# Reshaping a nanobody against a DUF5666 protein

The target is a DUF5666 domain-containing protein from Fodinibius, possibly just one domain of it.

Target sequence: MGRITKLLFVLLIAVTITQCNNINSTPDTDLHFEGEVTYMELEGGFWAVQTDEETYEPTNLPSEFQKDGLEVTVSANIEENMGSIRMVGPIIRIVDIAKR

Starting nanobody: QVQLQESGGGLVQAGGSLRLSCAASGNIESPPPMGWYRQAPGKERELVASIYRGGYTDYADSVKGRFTISRDNAKNTVYLQMNSLKPEDTAVYYCAALQLSSSGGRPYSRDLEIYWGQGTQVTVSS

Predicted starting complex, target first:
């Protein structure tokens, strides 16, 4: 009873660790980055996500994330067939976004 | 405080090639987003090609496969290689740069300034 019970408890912990790892897995997308949501005051205003290396223009930033200064983690695909009229940075389609 | 100097425009026969250059000078600490706009007579100005801070490029559908934008960061110079030119490509071509302005001490700037060159004429004869 004691050894079998300890084995079952260890298996339960291993299963929960695996499930937690799956919660943290990132989508298979062109981009994965941390950045800051910024309202840009160029050409009538738009939402961007800035990093140290690039400024991205999302087509689908959810309204709950439309907060200037919000720190986020993003997984996204680049929209290669959509030209930017603002020249600010690559246009992206967000697949996953989370507040940091 | 950024200045843009275009060169390389001119007259070319249809099917020919031209290479435009845009040299940026002034207080530039990192490569800004840069690109080329064009304006044909009686038409609105349109974005033709962009190269972003991270090196990604983008093109208008009308020029994809014919035009190539590139950058030499050591010279702060952007190039537009224009191949298979058509009479419809006739326009004044403007270089543009977006410079991030430091404001308010934030880690990411929201204050963008756009700088324009004076334009260079490209004329493609049939």
């Amino acid at each position: 009873m004691g050894r079998i019970t300890k084995l079952l408890f260890v298996l339960l912990i291993a299963v929960t660790i695996t499930q937690c790892n799956n919660i943290n897995s990132t989508p298979d997308t062109d981009l994965h980055f941390e950045g800051e949501v910024t309202y840009m005051e160029l050409e009538g205003g738009f939402w961007a996500v800035q990093t140290d290396e690039e400024t991205y223009e999302p087509t689908n930033l959810p309204s709950e994330f439309q907060k200037d200064g919000l720190e986020v983690t993003v997984s996204a695909n680049i929209e290669e067939n959509m030209g930017s009229i603002r020249m600010v940075g690559p246009i992206i389609r967000i697949v996953d976004i989370a507040k940091r | 405080q950024v200045q843009l100097q275009e060169s390389g425009g001119g007259l070319v026969q249809a099917g020919g090639s031209l290479r435009l250059s845009c040299a940026a000078s002034g207080n530039i600490e990192s490569p800004p987003p840069m690109g080329w706009y064009r304006q044909a007579p009686g038409k609105e100005r349109e974005l033709v090609a962009s190269i972003y801070r991270g090196g990604y490029t983008d093109y208008a559908d009308s020029v994809k496969g014919r035009f190539t934008i590139s950058r030499d960061n050591a010279k702060n110079t952007v190039y537009l290689q224009m191949n298979s030119l058509k009479p419809e490509d006739t326009a004044v071509y403007y270089c543009a740069a977006l410079q991030l302005s430091s404001s308010g001490g934030r880690p990411y700037s929201r204050d963008l300034e756009i700088y324009w060159g004076q334009g260079t004429q490209v004329t493609v004869s049939s």

The site spans strands and loops, with a largely hydrophobic stretch at target M87–P90 and an acidic one at target D52–E54. Numbering is sequential along each chain, not by an antibody scheme, and every swap is in the binder. All structures and binding effects here are computed, never measured. Each design builds on the running best, initially the starting nanobody.

## Around target M87

Q: Binder P33 grazes target M87 and V88, binder M34 grazes target M87, and binder S109 has no lasting contact. Is P33I/M34K/S109Y predicted to strengthen or weaken the complex?

A: It is predicted to weaken it greatly, leaving no reliable binding mode. Position 34 usually points into a nanobody's core, so lysine may disturb the fold, though no swap is isolated.

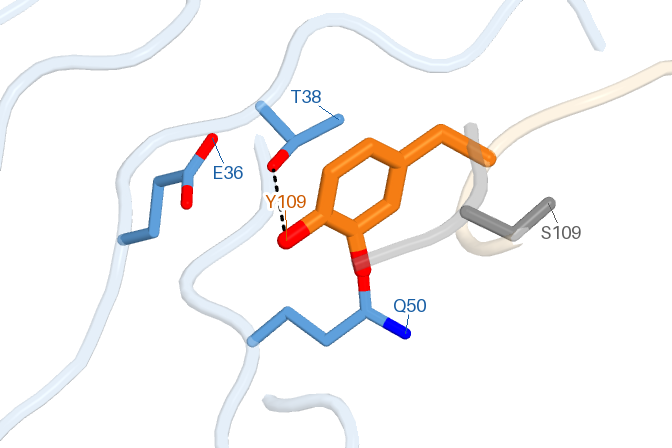
S109Y near target E36, T38 and Q50, with the old side chain gray, the new one orange and target residues blue. Only one of the repeated predictions is pictured each time, with dashes for its possible hydrogen bonds; the discussion ignores those that don't recur across predictions.

Q: Binder D58 skims target E80 and M82–S84, binder A96 rests against target M87, and binder S109 is free. Does D58Q/A96E/S109A leave predicted binding unchanged?

A: Yes, roughly, and the swaps are not kept. Binder Q58 meets target M82 and hydrogen-bonds to the target E79 backbone, binder E96 still touches target M87, and binder A109 pairs backbones with target E41. Binder L112 loses target M40, so gains and losses may cancel.

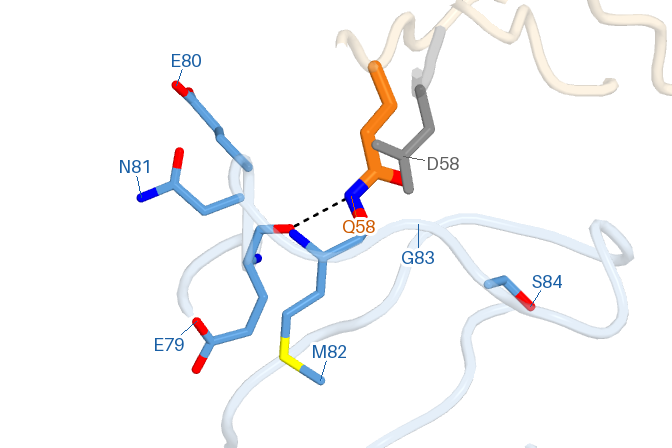
D58Q beside target E79–S84.

## CDR2 and its neighbours

Q: Binder S50 brushes target M87, binder Y52 lies across target M87–P90, and the binder G54 backbone hydrogen-bonds to target E54. How is predicted binding affected by S50D/Y52G/G54A?

A: Very negatively, with no convincing placement on the target. Removing the ring and adding a charge beside hydrophobic residues are both plausible causes.

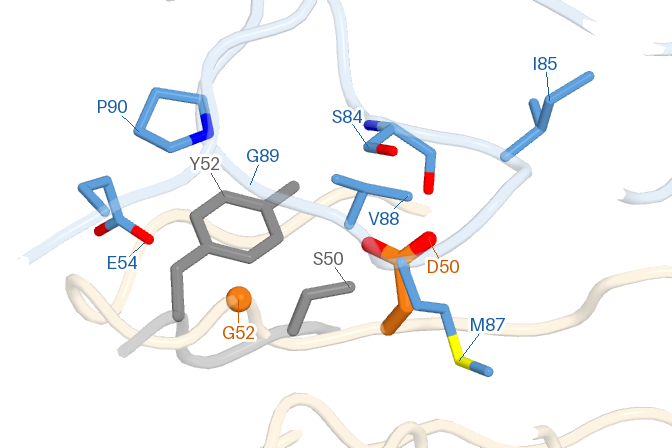
Y52G and S50D with target E54 and M87–P90.

Q: Binder S50 and G54 have those same contacts, and binder P107 has no steady partner. With S50T/G54L/P107A, is the binder predicted to become less sticky?

A: No, about equally sticky in the prediction, so the running best stays. Binder T50 leans on target M87, and binder L54 touches target E53 and E54 while keeping its backbone bond. Binder A107 stays free, and binder R53 loses its bond to target T55. Position 54 apparently has room for a side chain.

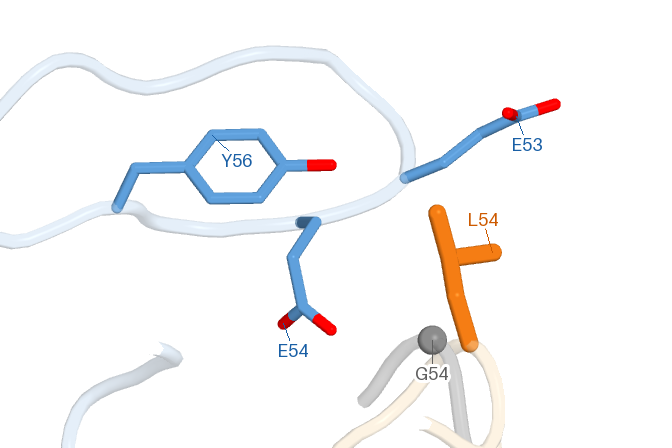
G54L near target E53, E54 and Y56.

Q: Binder G35 and A97 lightly touch target M87. Binder R53 lies along target E53 and E54 and hydrogen-bonds to target T55 and the D52 backbone. Should G35Y/R53N/A97Y strengthen or weaken the modelled complex?

A: It weakens the modelled complex sharply, and no dependable arrangement emerges. Asparagine lacks arginine's reach and charge, and the two tyrosines may crowd the interface.

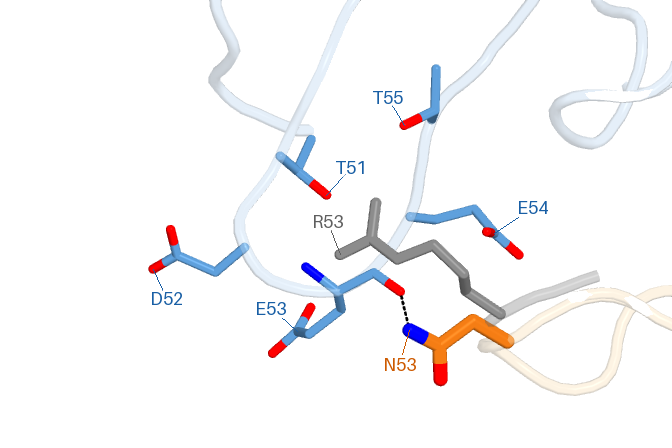
R53N beside target T51–T55.

Q: Binder R53 and G54 contact the target's acidic stretch, while binder R106 has no stable contact. Does R53T/G54D/R106K leave predicted binding unchanged?

A: No, predicted binding falls steeply, with no trustworthy docking. Removing a positive charge and adding a negative one probably suits this acidic surface poorly.

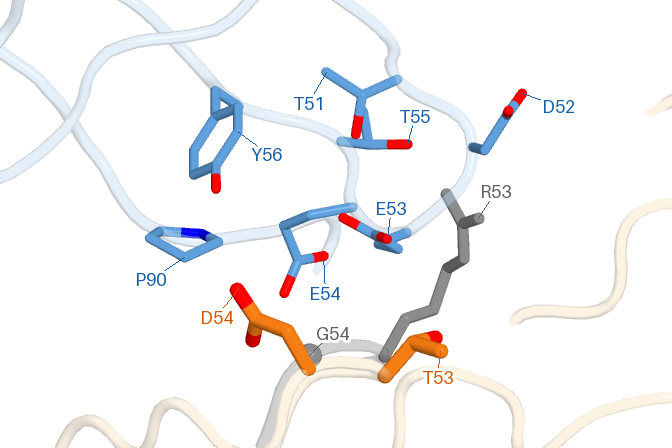
R53T and G54D, laid onto the earlier design's pose, near target T51–Y56.

## CDR3 and CDR2 on either side of target V88

Q: Binder L112 nestles against target M40, L42 and V88, while binder G105 and I114 make no lasting contact. How does G105P/L112M/I114Y affect predicted binding?

A: Positively, and this becomes the running best. Binder M112 keeps leucine's partners and binder P105 stays free. Binder Y114 reaches target L42 and E43 and hydrogen-bonds to the target R86 backbone. That added surface likely helps, despite binder R53 losing its bond to target T55, but the swaps are not tested separately.

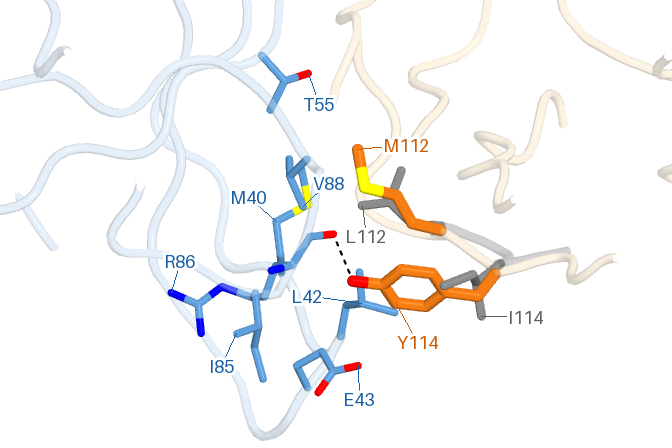
L112M and I114Y with target M40, L42, E43, R86 and V88.

Q: Binder Y52 covers target M87–P90, and binder G54 bonds to target E54. Does Y52W/G54D make the binder less sticky in the prediction?

A: Yes, it is predicted to be far less sticky, with no credible bound position. Tryptophan may be too bulky, or aspartate may repel the target's glutamates.

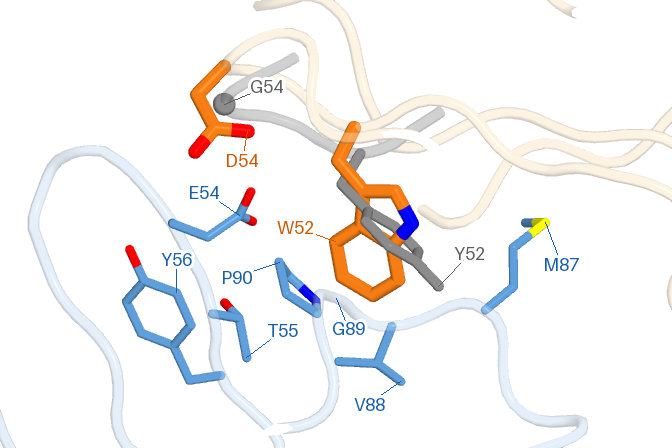
Y52W and G54D, laid onto the earlier design's pose, near target E54 and M87–P90.

Q: Binder Y56 sits against target I78 and P90. Binder Y114 contacts target L42, E43 and the R86 backbone. Is Y56D/Y114R expected to strengthen or weaken the complex?

A: It is expected to weaken it. Binder D56 only grazes target P90. Binder R114 keeps the backbone bond, touches target R86 and forms a salt bridge with target E43, but leaves target L42. The charge pair seemingly cannot repay the lost hydrophobic contact.

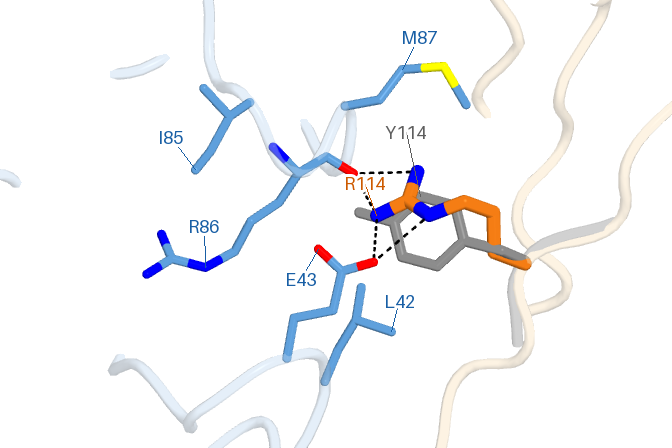
Y114R among target L42, E43 and I85–M87.

Q: Binder P33 skims target M87 and V88, binder Y52 spans target M87–P90, and binder G54 bonds to target E54. Does P33S/Y52K/G54N leave computed binding unchanged?

A: No, computed binding drops heavily, and the placement is uncertain. Lysine is probably a poor substitute for a flat ring on this nonpolar patch, though the other swaps may contribute.

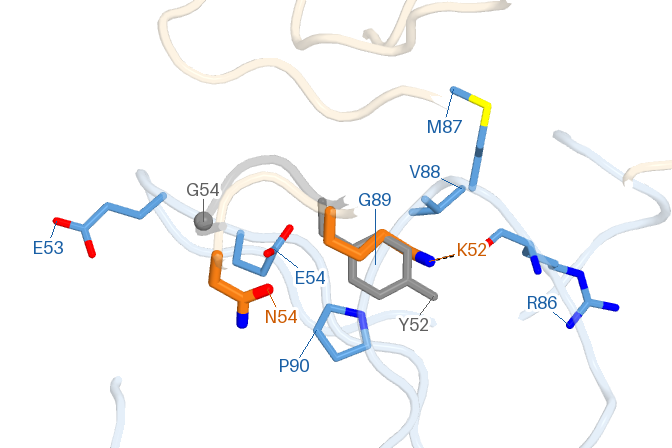
Y52K and G54N near target E53, E54 and R86–P90.

## The strands and the acidic stretch

Q: Neither binder L100 nor binder E113 steadily touches the target. How is predicted binding affected by L100F/E113K?

A: Positively, giving a new running best. Binder F100 just brushes target Q50, and binder K113 has no partner. Elsewhere, binder R53 regains target T55 and binder R110 reaches target D68. The swapped residues' contacts explain little, though added positive charge may suit this acidic target.

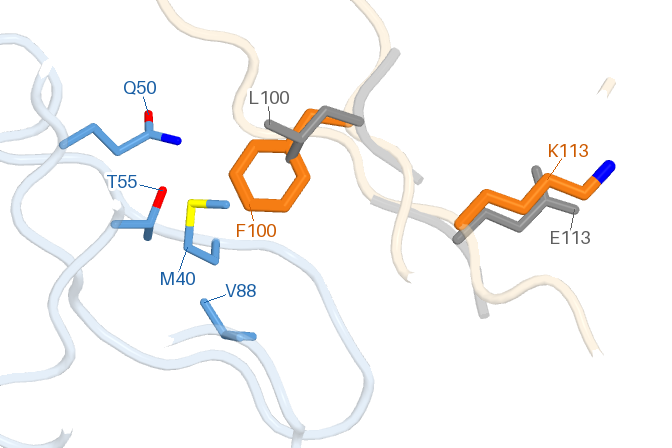
L100F and E113K with target M40, Q50, T55 and V88.

Q: Binder S30 is free, binder G54 bonds to target E54 through its backbone, and binder D58 skims the loop around target M82. With S30T/G54S/D58S, is the binder predicted to be less sticky?

A: No, it is predicted to be stickier, and all three swaps carry forward. Binder S54 keeps the backbone bond, fits against target E54 with another hydrogen bond, and pairs backbones with target E53. Binder T30 and S58 have no steady contacts. Serine's small hydroxyl side chain is a plausible contributor, as is shedding aspartate's charge.

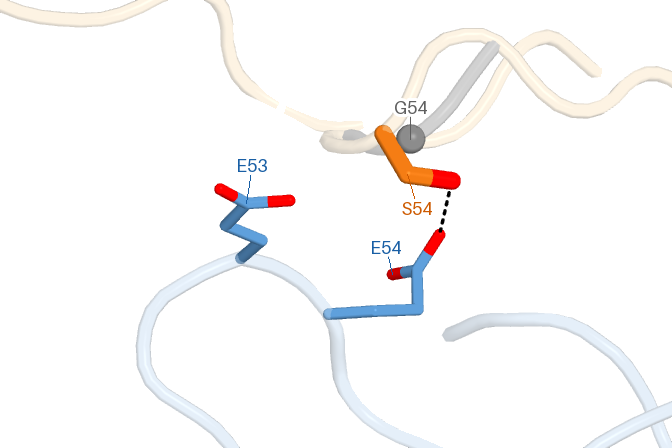
G54S beside target E53 and E54.

Q: Binder R53 and S54 hold target D52–T55. Binder Y108 now touches target E36, Q50 and T51 and hydrogen-bonds to target D52. Should R53M/S54R/Y108F strengthen or weaken the predicted complex?

A: It weakens the predicted complex greatly. Binder M53 still lies along target E53 and E54 but loses the bonds to target D52 and T55. Binder F108 retains only target Q50. Although binder R54 forms a salt bridge with target E53, moving the charge along apparently cannot replace the lost contacts.

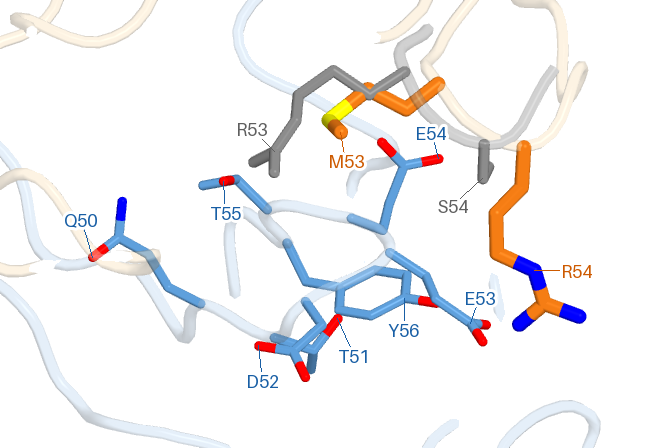
R53M and S54R along target Q50–Y56.

Q: Binder R53 engages target D52–T55, binder S58 is free, and binder F100 grazes target Q50 and T55. Does R53V/S58G/F100G leave predicted binding unchanged?

A: No, predicted binding goes down. Binder V53 merely brushes target E53 and E54, binder G58 skims target M82 and G83, and binder G100 touches nothing steadily. Valine's short, nonpolar side chain cannot supply arginine's hydrogen bonds, a likely part of the loss.

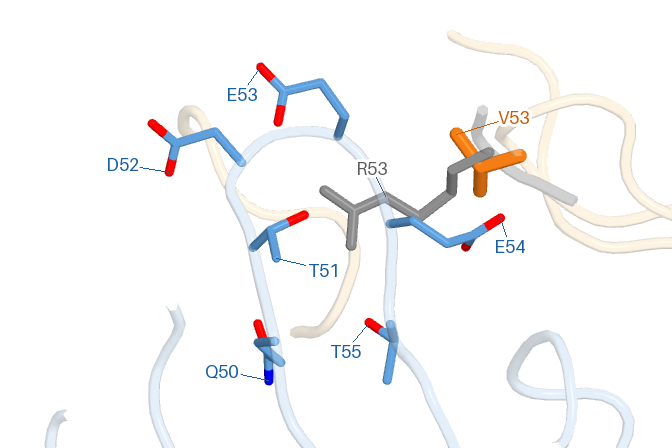
R53V near target Q50–T55.

## The aromatic contacts

Q: Binder Y52 lies on target M87–P90, and binder R53 on target D52–T55. How does Y52N/R53L affect modelled binding?

A: Very negatively. Binder N52 hydrogen-bonds to target E54 and the V88 backbone but gives up the ring's broad contact, and binder L53 has no steady partner. Binder S54 and Y56 also lose contacts, suggesting that the changed pair supports its neighbours.

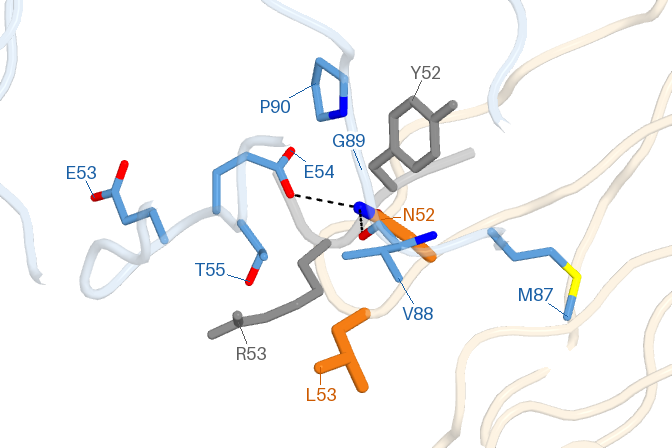
Y52N and R53L with target E53–T55 and M87–P90.

Q: Binder G35 grazes target M87, binder Y56 touches target I78 and P90, and binder Y114 contacts target L42, E43 and R86. Is G35Y/Y56M/Y114K predicted to make the binder less sticky?

A: Yes, far less sticky by prediction. Binder Y35 hydrogen-bonds to the target M87 backbone, while binder M56 keeps tyrosine's partners and adds target Y56. Binder K114 has only a bond to the target I85 backbone, and binder Y52 loses target M87. Crowding at 35 and the missing ring at 114 may both matter.

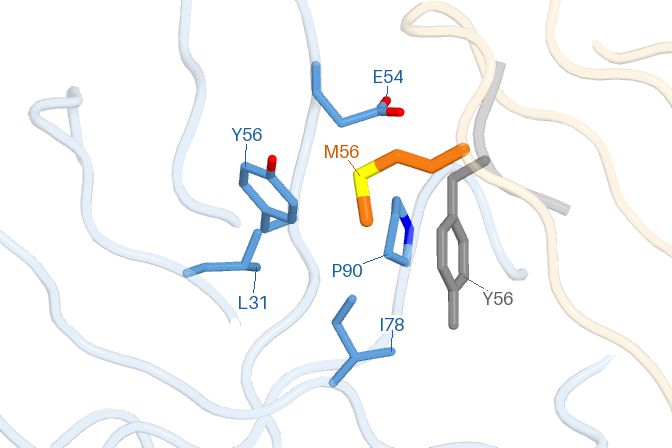
Y56M near target E54, Y56, I78 and P90.

## What the target wants

The best design overall combines G105P/L112M/I114Y, L100F/E113K and S30T/G54S/D58S. It is predicted to bind far better than the start, with moderate confidence in the modelled interface.

Final sequence: QVQLQESGGGLVQAGGSLRLSCAASGNIETPPPMGWYRQAPGKERELVASIYRSGYTSYADSVKGRFTISRDNAKNTVYLQMNSLKPEDTAVYYCAALQFSSSGPRPYSRDMKYYWGQGTQVTVSS

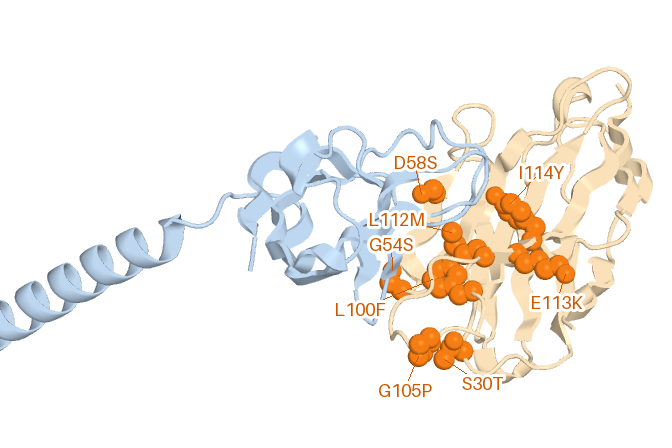
The final complex, target pale blue and binder pale orange, with side chains that differ from the start as orange spheres.

The predictions favor hydrophobic cover over target M87–P90 and neighbouring L42 and I78. In the binder, that means tyrosines at 52, 56 and 114, supported by L98 and methionine or leucine at 112. Against target D52–T55, they favor binder R53, a small hydrogen-bonding serine at 54, and Y108 with its hydroxyl. Binder R106 and R110 add salt bridges to target D68 in the final model.

They disfavor replacing binder Y52 or R53, putting aspartate at 54 or 56, placing tyrosine at 35, and trading binder Y114 for a basic residue. Because swaps always come in groups, these preferences are inferences, best supported at positions 52 and 53, where every replacement belongs to a design predicted to bind worse.